The target was the regulatory protein RecX from Pseudomonadaceae.

Target sequence: MADIDPDQQRRECEARYWLKRGFTSKEKVAELEKLLTSTRGANGVAYLVEEMRRQWGRRAEWLGGRNG

Starting antibody Fv, numbered sequentially along each chain: VH: QVQLVQSGAEVKKPGSSVKVSCKASGYTFTLYSLHWVRQAPGQGLEWMGIILPYSGNAYYNQRFKGRVTITADESTSTAYMELSSLRSEDTAVYYCARLSGYLMSFAYWGQGTLVTVSS VL: DIVMTQTPLSLSVTPGQPASISCRSSQSVIYNGSFDALHWYLQKPGQSPQLLIYKASNRFSGVPDRFSGSGSGTDFTLKISRVEAEDVGVYYCMQSSKPPNTFGQGTKLEIK

The two are predicted to dock like this:
Amino acid sequence: MADIDPDQQRRECEARYWLKRGFTSKEKVAELEKLLTSTRGANGVAYLVEEMRRQWGRRAEWLGGRNG
Amino acid sequence: QVQLVQSGAEVKKPGSSVKVSCKASGYTFTLYSLHWVRQAPGQGLEWMGIILPYSGNAYYNQRFKGRVTITADESTSTAYMELSSLRSEDTAVYYCARLSGYLMSFAYWGQGTLVTVSS
Amino acid sequence: DIVMTQTPLSLSVTPGQPASISCRSSQSVIYNGSFDALHWYLQKPGQSPQLLIYKASNRFSGVPDRFSGSGSGTDFTLKISRVEAEDVGVYYCMQSSKPPNTFGQGTKLEIK
């Protein structure tokens, strides 16, 4: 629909932020969920984690050697 | 196509427990949260809780705290909801539903499982 | 908990005529300052709920364009421009901005 969705852009940026900090495994993602639930609630955590899983599958598009 | 297929109807006595299953197909099970929602006869919808199947973490509506356990088995793409210490007011149709984070809403629902609690 | 209040609770409509359902929330349902996490479902007799409108105004895939949603913050409306026999059932609004997710009490739509 719209070429740019600001909500989705923010979601993608935050997802990549956490992935770059090493939250890329089941165990690390479970830790992040517990850390963030008190401030975001379960829906907010699910919203973020779903995007993290998508962005991890697309990491070739944004994860550069300079950053990692 | 996305499908959520639930276990069959159950008749239970007060004080017992029930465990309802929800088998998912047509998508990668661990990419989306699964929720449980119930509907008492002639009444509205009540959200019970959520599981994030990738991590296995579950979170609950406080109205059910201590009585509801939600789990997932990644190997069978199946979520479970167990409700303990059943009362007559727990008589309801229990639904599983998939939330898509982008939509932030329930696009896909199971067919529902009637749980009847009576003496 | 965010309380969702629907009006009316019941509608009886002649086929081809419009219908309008209101949903009010006890507090803002804007998620993270970004979008209204307010959704509309139809539960046809004997069926599971089905998603009609998500994020206040977006039609879900396969939903006819006679359904539209509007509103923001705490006040939302679902409109059906021309009611058809297949539209019979109970309509629910739901918020997913702040757990627990909560539903309105439902609006039963019948054909006169």

All structures and binding effects described here were computed, and would need experiments to confirm them.

The first mutant was heavy N57->Y/light N101->Y. In the starting baseline, heavy N57 hydrogen-bonded to RecX E33 and the A30 backbone, and light N101 to RecX N43. The mutations were predicted to reduce binding. Heavy Y57 lay against RecX E33 and took over the T37 hydrogen bond from heavy Y59, while light Y101 bonded to the RecX N43 backbone. The smaller amides probably fitted better, although either mutation could have been responsible.

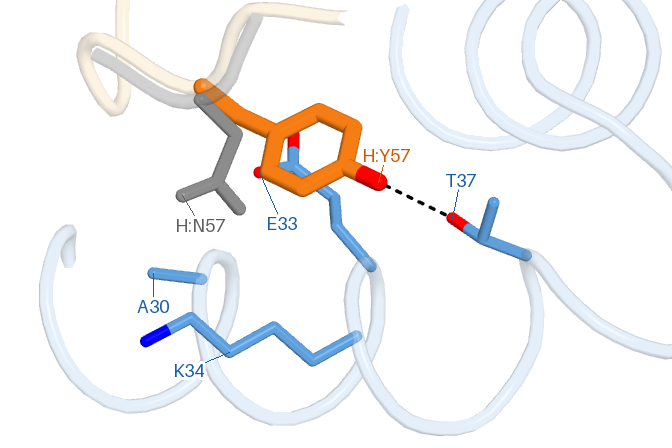
Heavy N57->Y near RecX A30, E33 and T37, with the old side chain gray, the new one orange and target residues blue. Dashes in these pictures mark polar contacts in a single prediction; the text goes by what most predictions agree on, which may be fewer bonds.

Heavy Y54->K replaced a ring that touched RecX S25, K26, V29 and R53 and bonded to the K26 backbone. The modelled interaction lost strength against the baseline. Lysine retained only RecX R53, and the salt bridge from heavy E74 to RecX K26 disappeared. Lost packing and repulsion from the arginine were the likely causes.

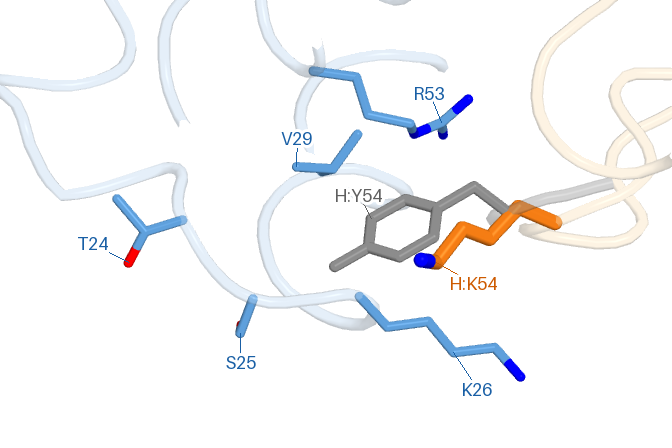
Heavy Y54->K near RecX S25, K26, V29 and R53.

Heavy Y32->G/Y59->D removed tyrosines, the first resting on RecX E50, the second covering T37 and A42 and hydrogen-bonding to T37. Predicted binding held steady. The replacements only grazed the target, suggesting that neither ring was essential.

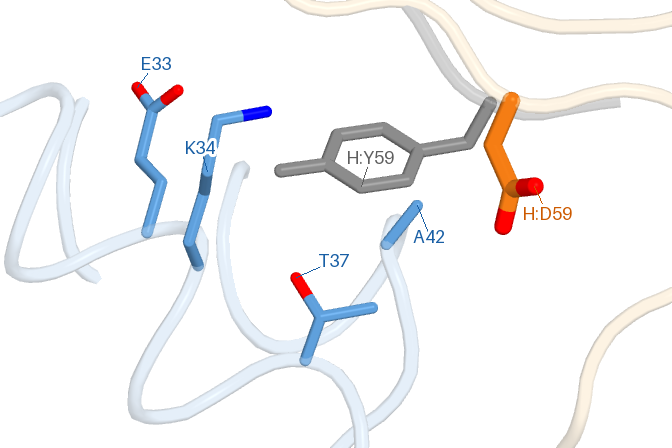
Heavy Y59->D near RecX T37 and A42.

Heavy N57->F/light F35->W changed the amide bonded to RecX A30 and E33, and a ring lying against RecX D7 and Y47. The prediction was a probable wash. Tryptophan kept the same partners, and phenylalanine met RecX E33 and T37, perhaps offsetting lost hydrogen bonds with packing.

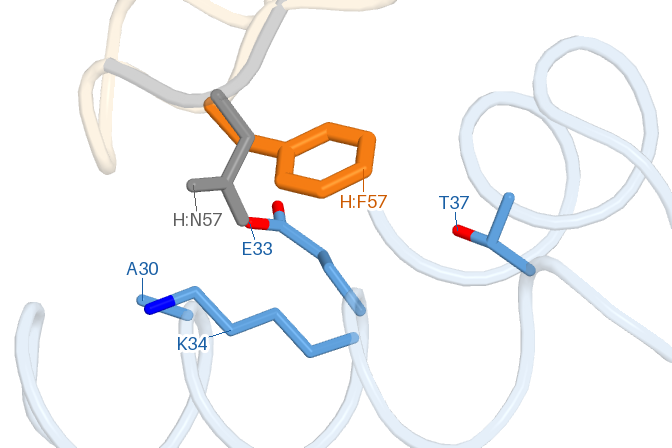
Heavy N57->F near RecX A30, E33 and T37.

Heavy Y59->N altered only the CDR-H2 tyrosine contacting RecX T37 and A42. The modelled complex showed unchanged binding. Asparagine still touched A42 but lacked the T37 hydrogen bond, which again appeared dispensable.

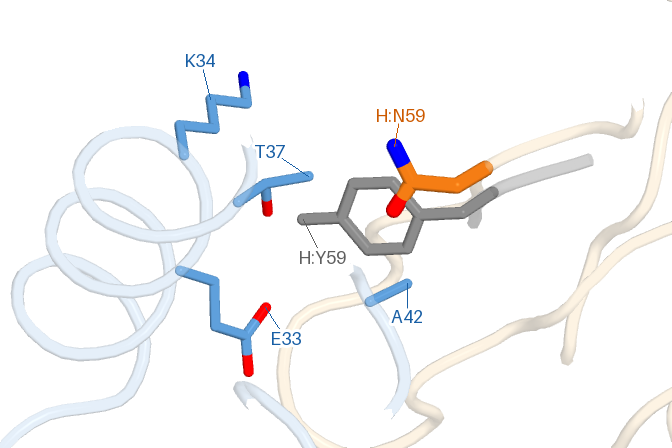
Heavy Y59->N near RecX T37 and A42.

Heavy Y54->L/G101->Y exchanged the ring beside RecX K26 and V29, and a CDR-H3 glycine whose backbone bonded to RecX E50. The calculation flagged a possible large loss of affinity. The antibody could not be placed reliably, so no contacts were available to explain the result.

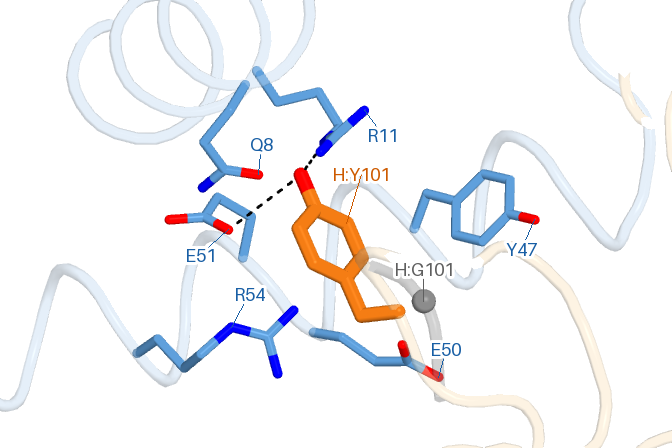
Heavy G101->Y with RecX R11, Y47, E50 and R54.

Heavy S55->R/Y59->L replaced a serine that touched RecX A30 and bonded to E33, along with the tyrosine over RecX T37. The pair was predicted to reduce binding sharply. Its binding geometry was uncertain. Since heavy Y59 had tolerated other replacements, crowding by arginine was a plausible but unisolated cause.

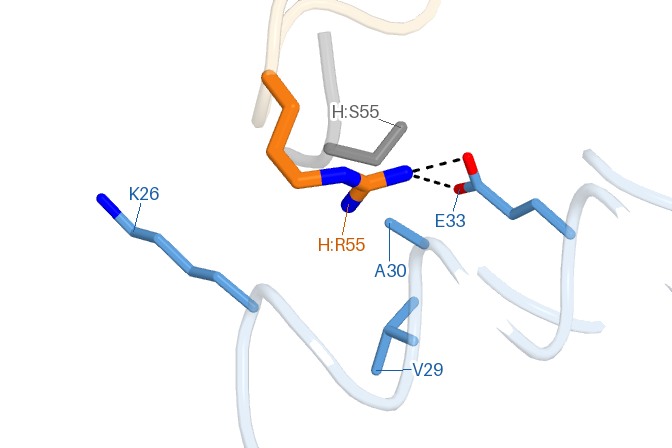
Heavy S55->R with RecX V29, A30 and E33.

Heavy L31->S/L103->G shortened a leucine lying against RecX R53 and another with no consistent target contact. The computed interaction gained strength, and this mutant became the baseline. Heavy S31 still met RecX R53, heavy G103 brushed RecX Y47, and light K55 formed salt bridges with RecX D5 and D7. Removing bulk may have let the light chain approach this acidic patch.

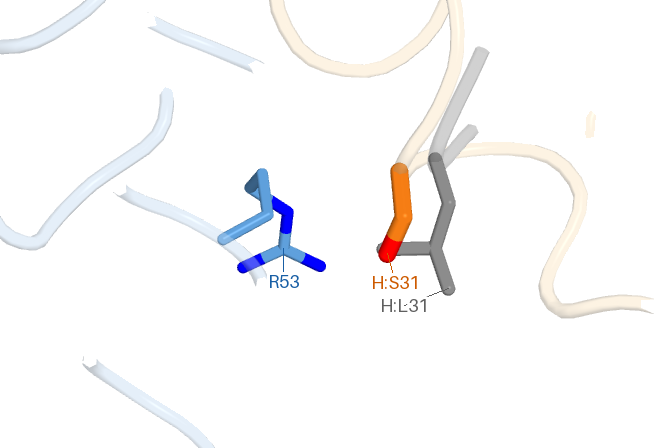
Heavy L31->S near RecX R53.

Heavy Y32->R/N57->S changed the ring on RecX E50 and the amide bonded to RecX A30 and E33. Predicted binding weakened. Serine kept the E33 bond, and arginine formed a salt bridge with E50 but approached RecX R11. Heavy T30 and S31 also lost hold of RecX R53. Repulsion and lost contacts may have outweighed the new ion pair.

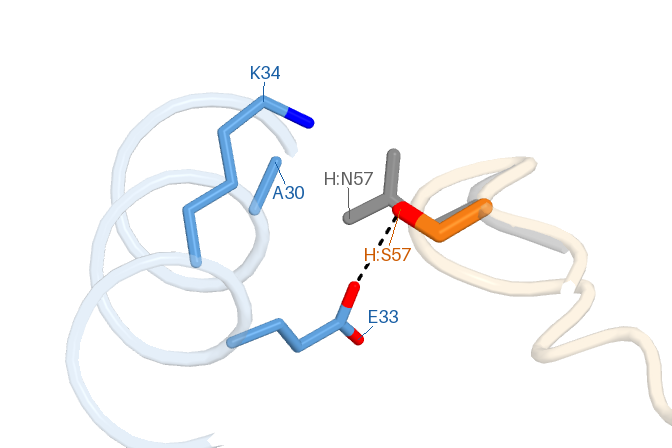
Heavy N57->S near RecX A30, E33 and K34.

Heavy M104->T shortened a side chain nestled against RecX N43 and Y47. The prediction indicated probably no net effect. Threonine only skimmed Y47, but light Y31 now contacted that ring, and heavy S33 replaced heavy G101 in bonding to RecX E50. These adjustments may have compensated.

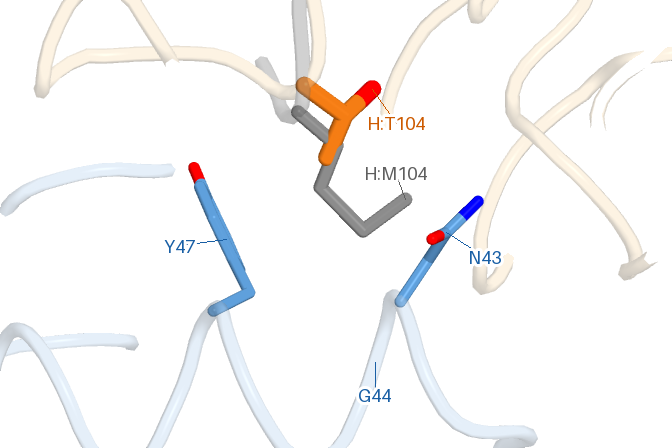
Heavy M104->T near RecX N43, G44 and Y47.

Heavy L99->K/light N101->I altered a leucine loosely adjoining RecX N43, Y47 and E50, and the amide bonded to N43. The complex showed essentially unchanged predicted binding. Lysine made only glancing contacts, while isoleucine leaned on RecX N43, so packing could apparently stand in for that hydrogen bond.

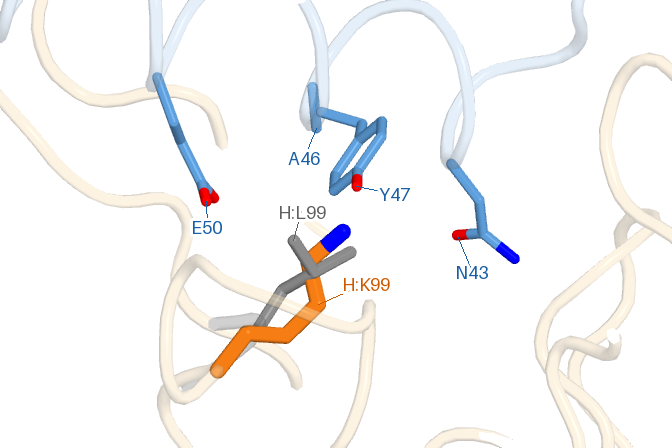
Heavy L99->K near RecX N43, A46, Y47 and E50.

Heavy T30->V/S100->A removed hydroxyls from a threonine bonded to RecX R53 and a serine grazing RecX Y47 and E50. The calculation suggested that affinity might be unaffected. Valine made no lasting contact and alanine remained peripheral, implying that neither hydroxyl contributed much.

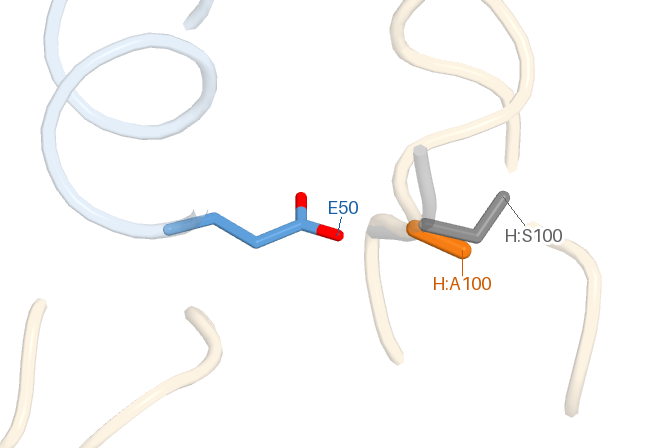
Heavy S100->A near RecX E50.

Heavy Y54->L/M104->N replaced the tyrosine, by now bonded to the RecX T24 and K26 backbones, and the methionine against RecX N43 and Y47. The mutations were predicted to reduce binding greatly. Leucine touched RecX K26, V29 and A30 without those bonds, and asparagine scarcely reached the target. Every mutant lacking heavy Y54 had fared worse, pointing to its ring and hydroxyl, although the second mutation may have added to the loss.

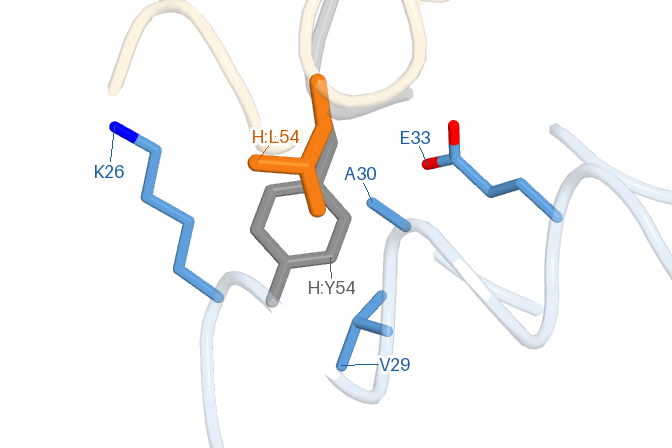
Heavy Y54->L near RecX K26, V29 and A30, with the old binder overlaid on the new pose.

Heavy G101->R/light P99->D changed the glycine bonded to RecX E50 and a proline resting on RecX G41. The modelled interaction gained strength, and both mutations entered the baseline. Light D99 bonded to the RecX A42 and N43 backbones at the start of a helix, where a carboxylate is generally favorable. Heavy R101 bonded through its backbone to RecX R11 and lay against R54 despite their like charges, while heavy S33 took up RecX E50. The new hydrogen bonds probably helped, but neither mutation was tested alone.

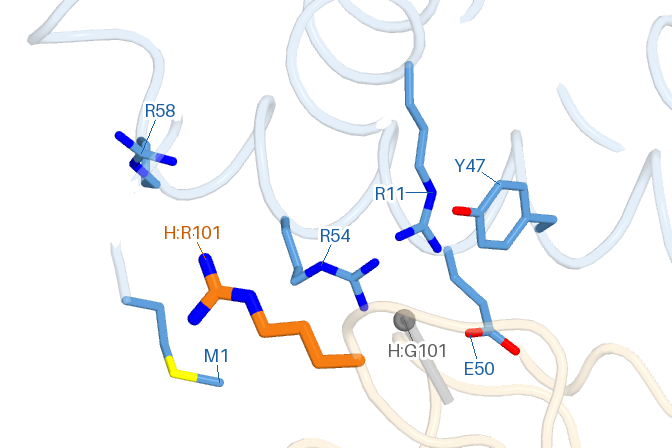
Heavy G101->R near RecX R11, E50, R54 and R58.

Heavy L99->S replaced a leucine that only brushed RecX E50. Predicted binding improved, and the mutation was kept. Serine hydrogen-bonded to E50, the heavy S31 backbone bonded to RecX R54, and heavy L52 reached RecX V45. A short hydroxyl apparently suited this glutamate better than leucine or the long lysine tried earlier.

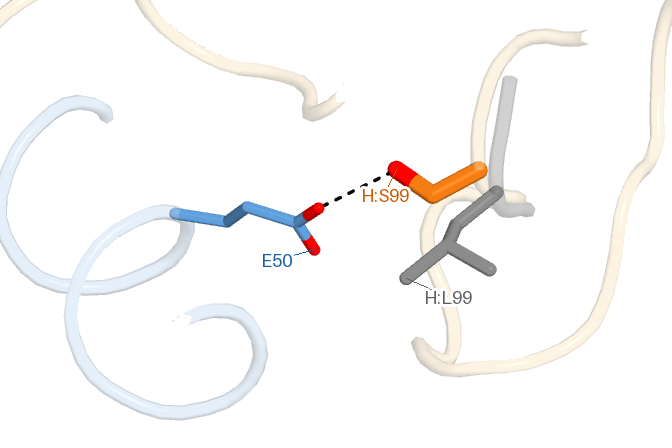
Heavy L99->S near RecX E50.

The best design thus carried heavy L31->S/L99->S/G101->R/L103->G and light P99->D, and was predicted to bind far better than the start.

Final sequence: VH: QVQLVQSGAEVKKPGSSVKVSCKASGYTFTSYSLHWVRQAPGQGLEWMGIILPYSGNAYYNQRFKGRVTITADESTSTAYMELSSLRSEDTAVYYCARSSRYGMSFAYWGQGTLVTVSS VL: DIVMTQTPLSLSVTPGQPASISCRSSQSVIYNGSFDALHWYLQKPGQSPQLLIYKASNRFSGVPDRFSGSGSGTDFTLKISRVEAEDVGVYYCMQSSKDPNTFGQGTKLEIK

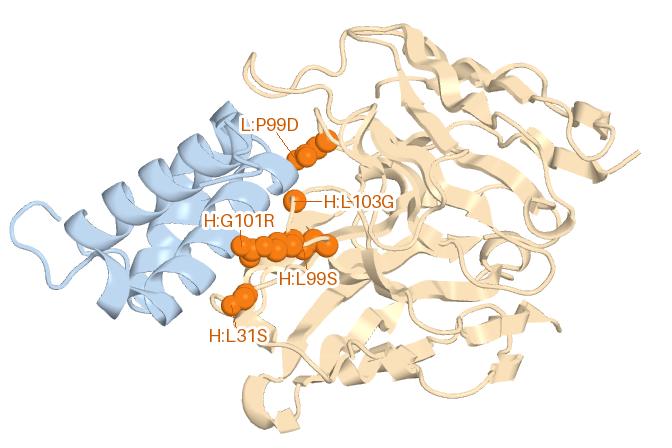
The final complex, with RecX pale blue, the antibody pale orange and side chains differing from the start as orange spheres.

Overall, the predictions favored a tyrosine at heavy 54, spanning RecX T24 to K26, V29 and R53, with small polar residues at heavy 55 and 57 facing RecX E33. They favored serines at heavy 33 and 99 for RecX E50, and little bulk at heavy 31 and 103, which accompanied the pairing of light K55 with RecX D5 and D7. Aspartate at light 99, beside the RecX A42 backbone, was favored together with arginine at heavy 101. Heavy 30, 59 and 100 appeared more permissive. The predictions argued against replacing heavy Y54 and, less certainly, against a bulky residue at heavy 55 or a positive charge at heavy 32, near RecX R11.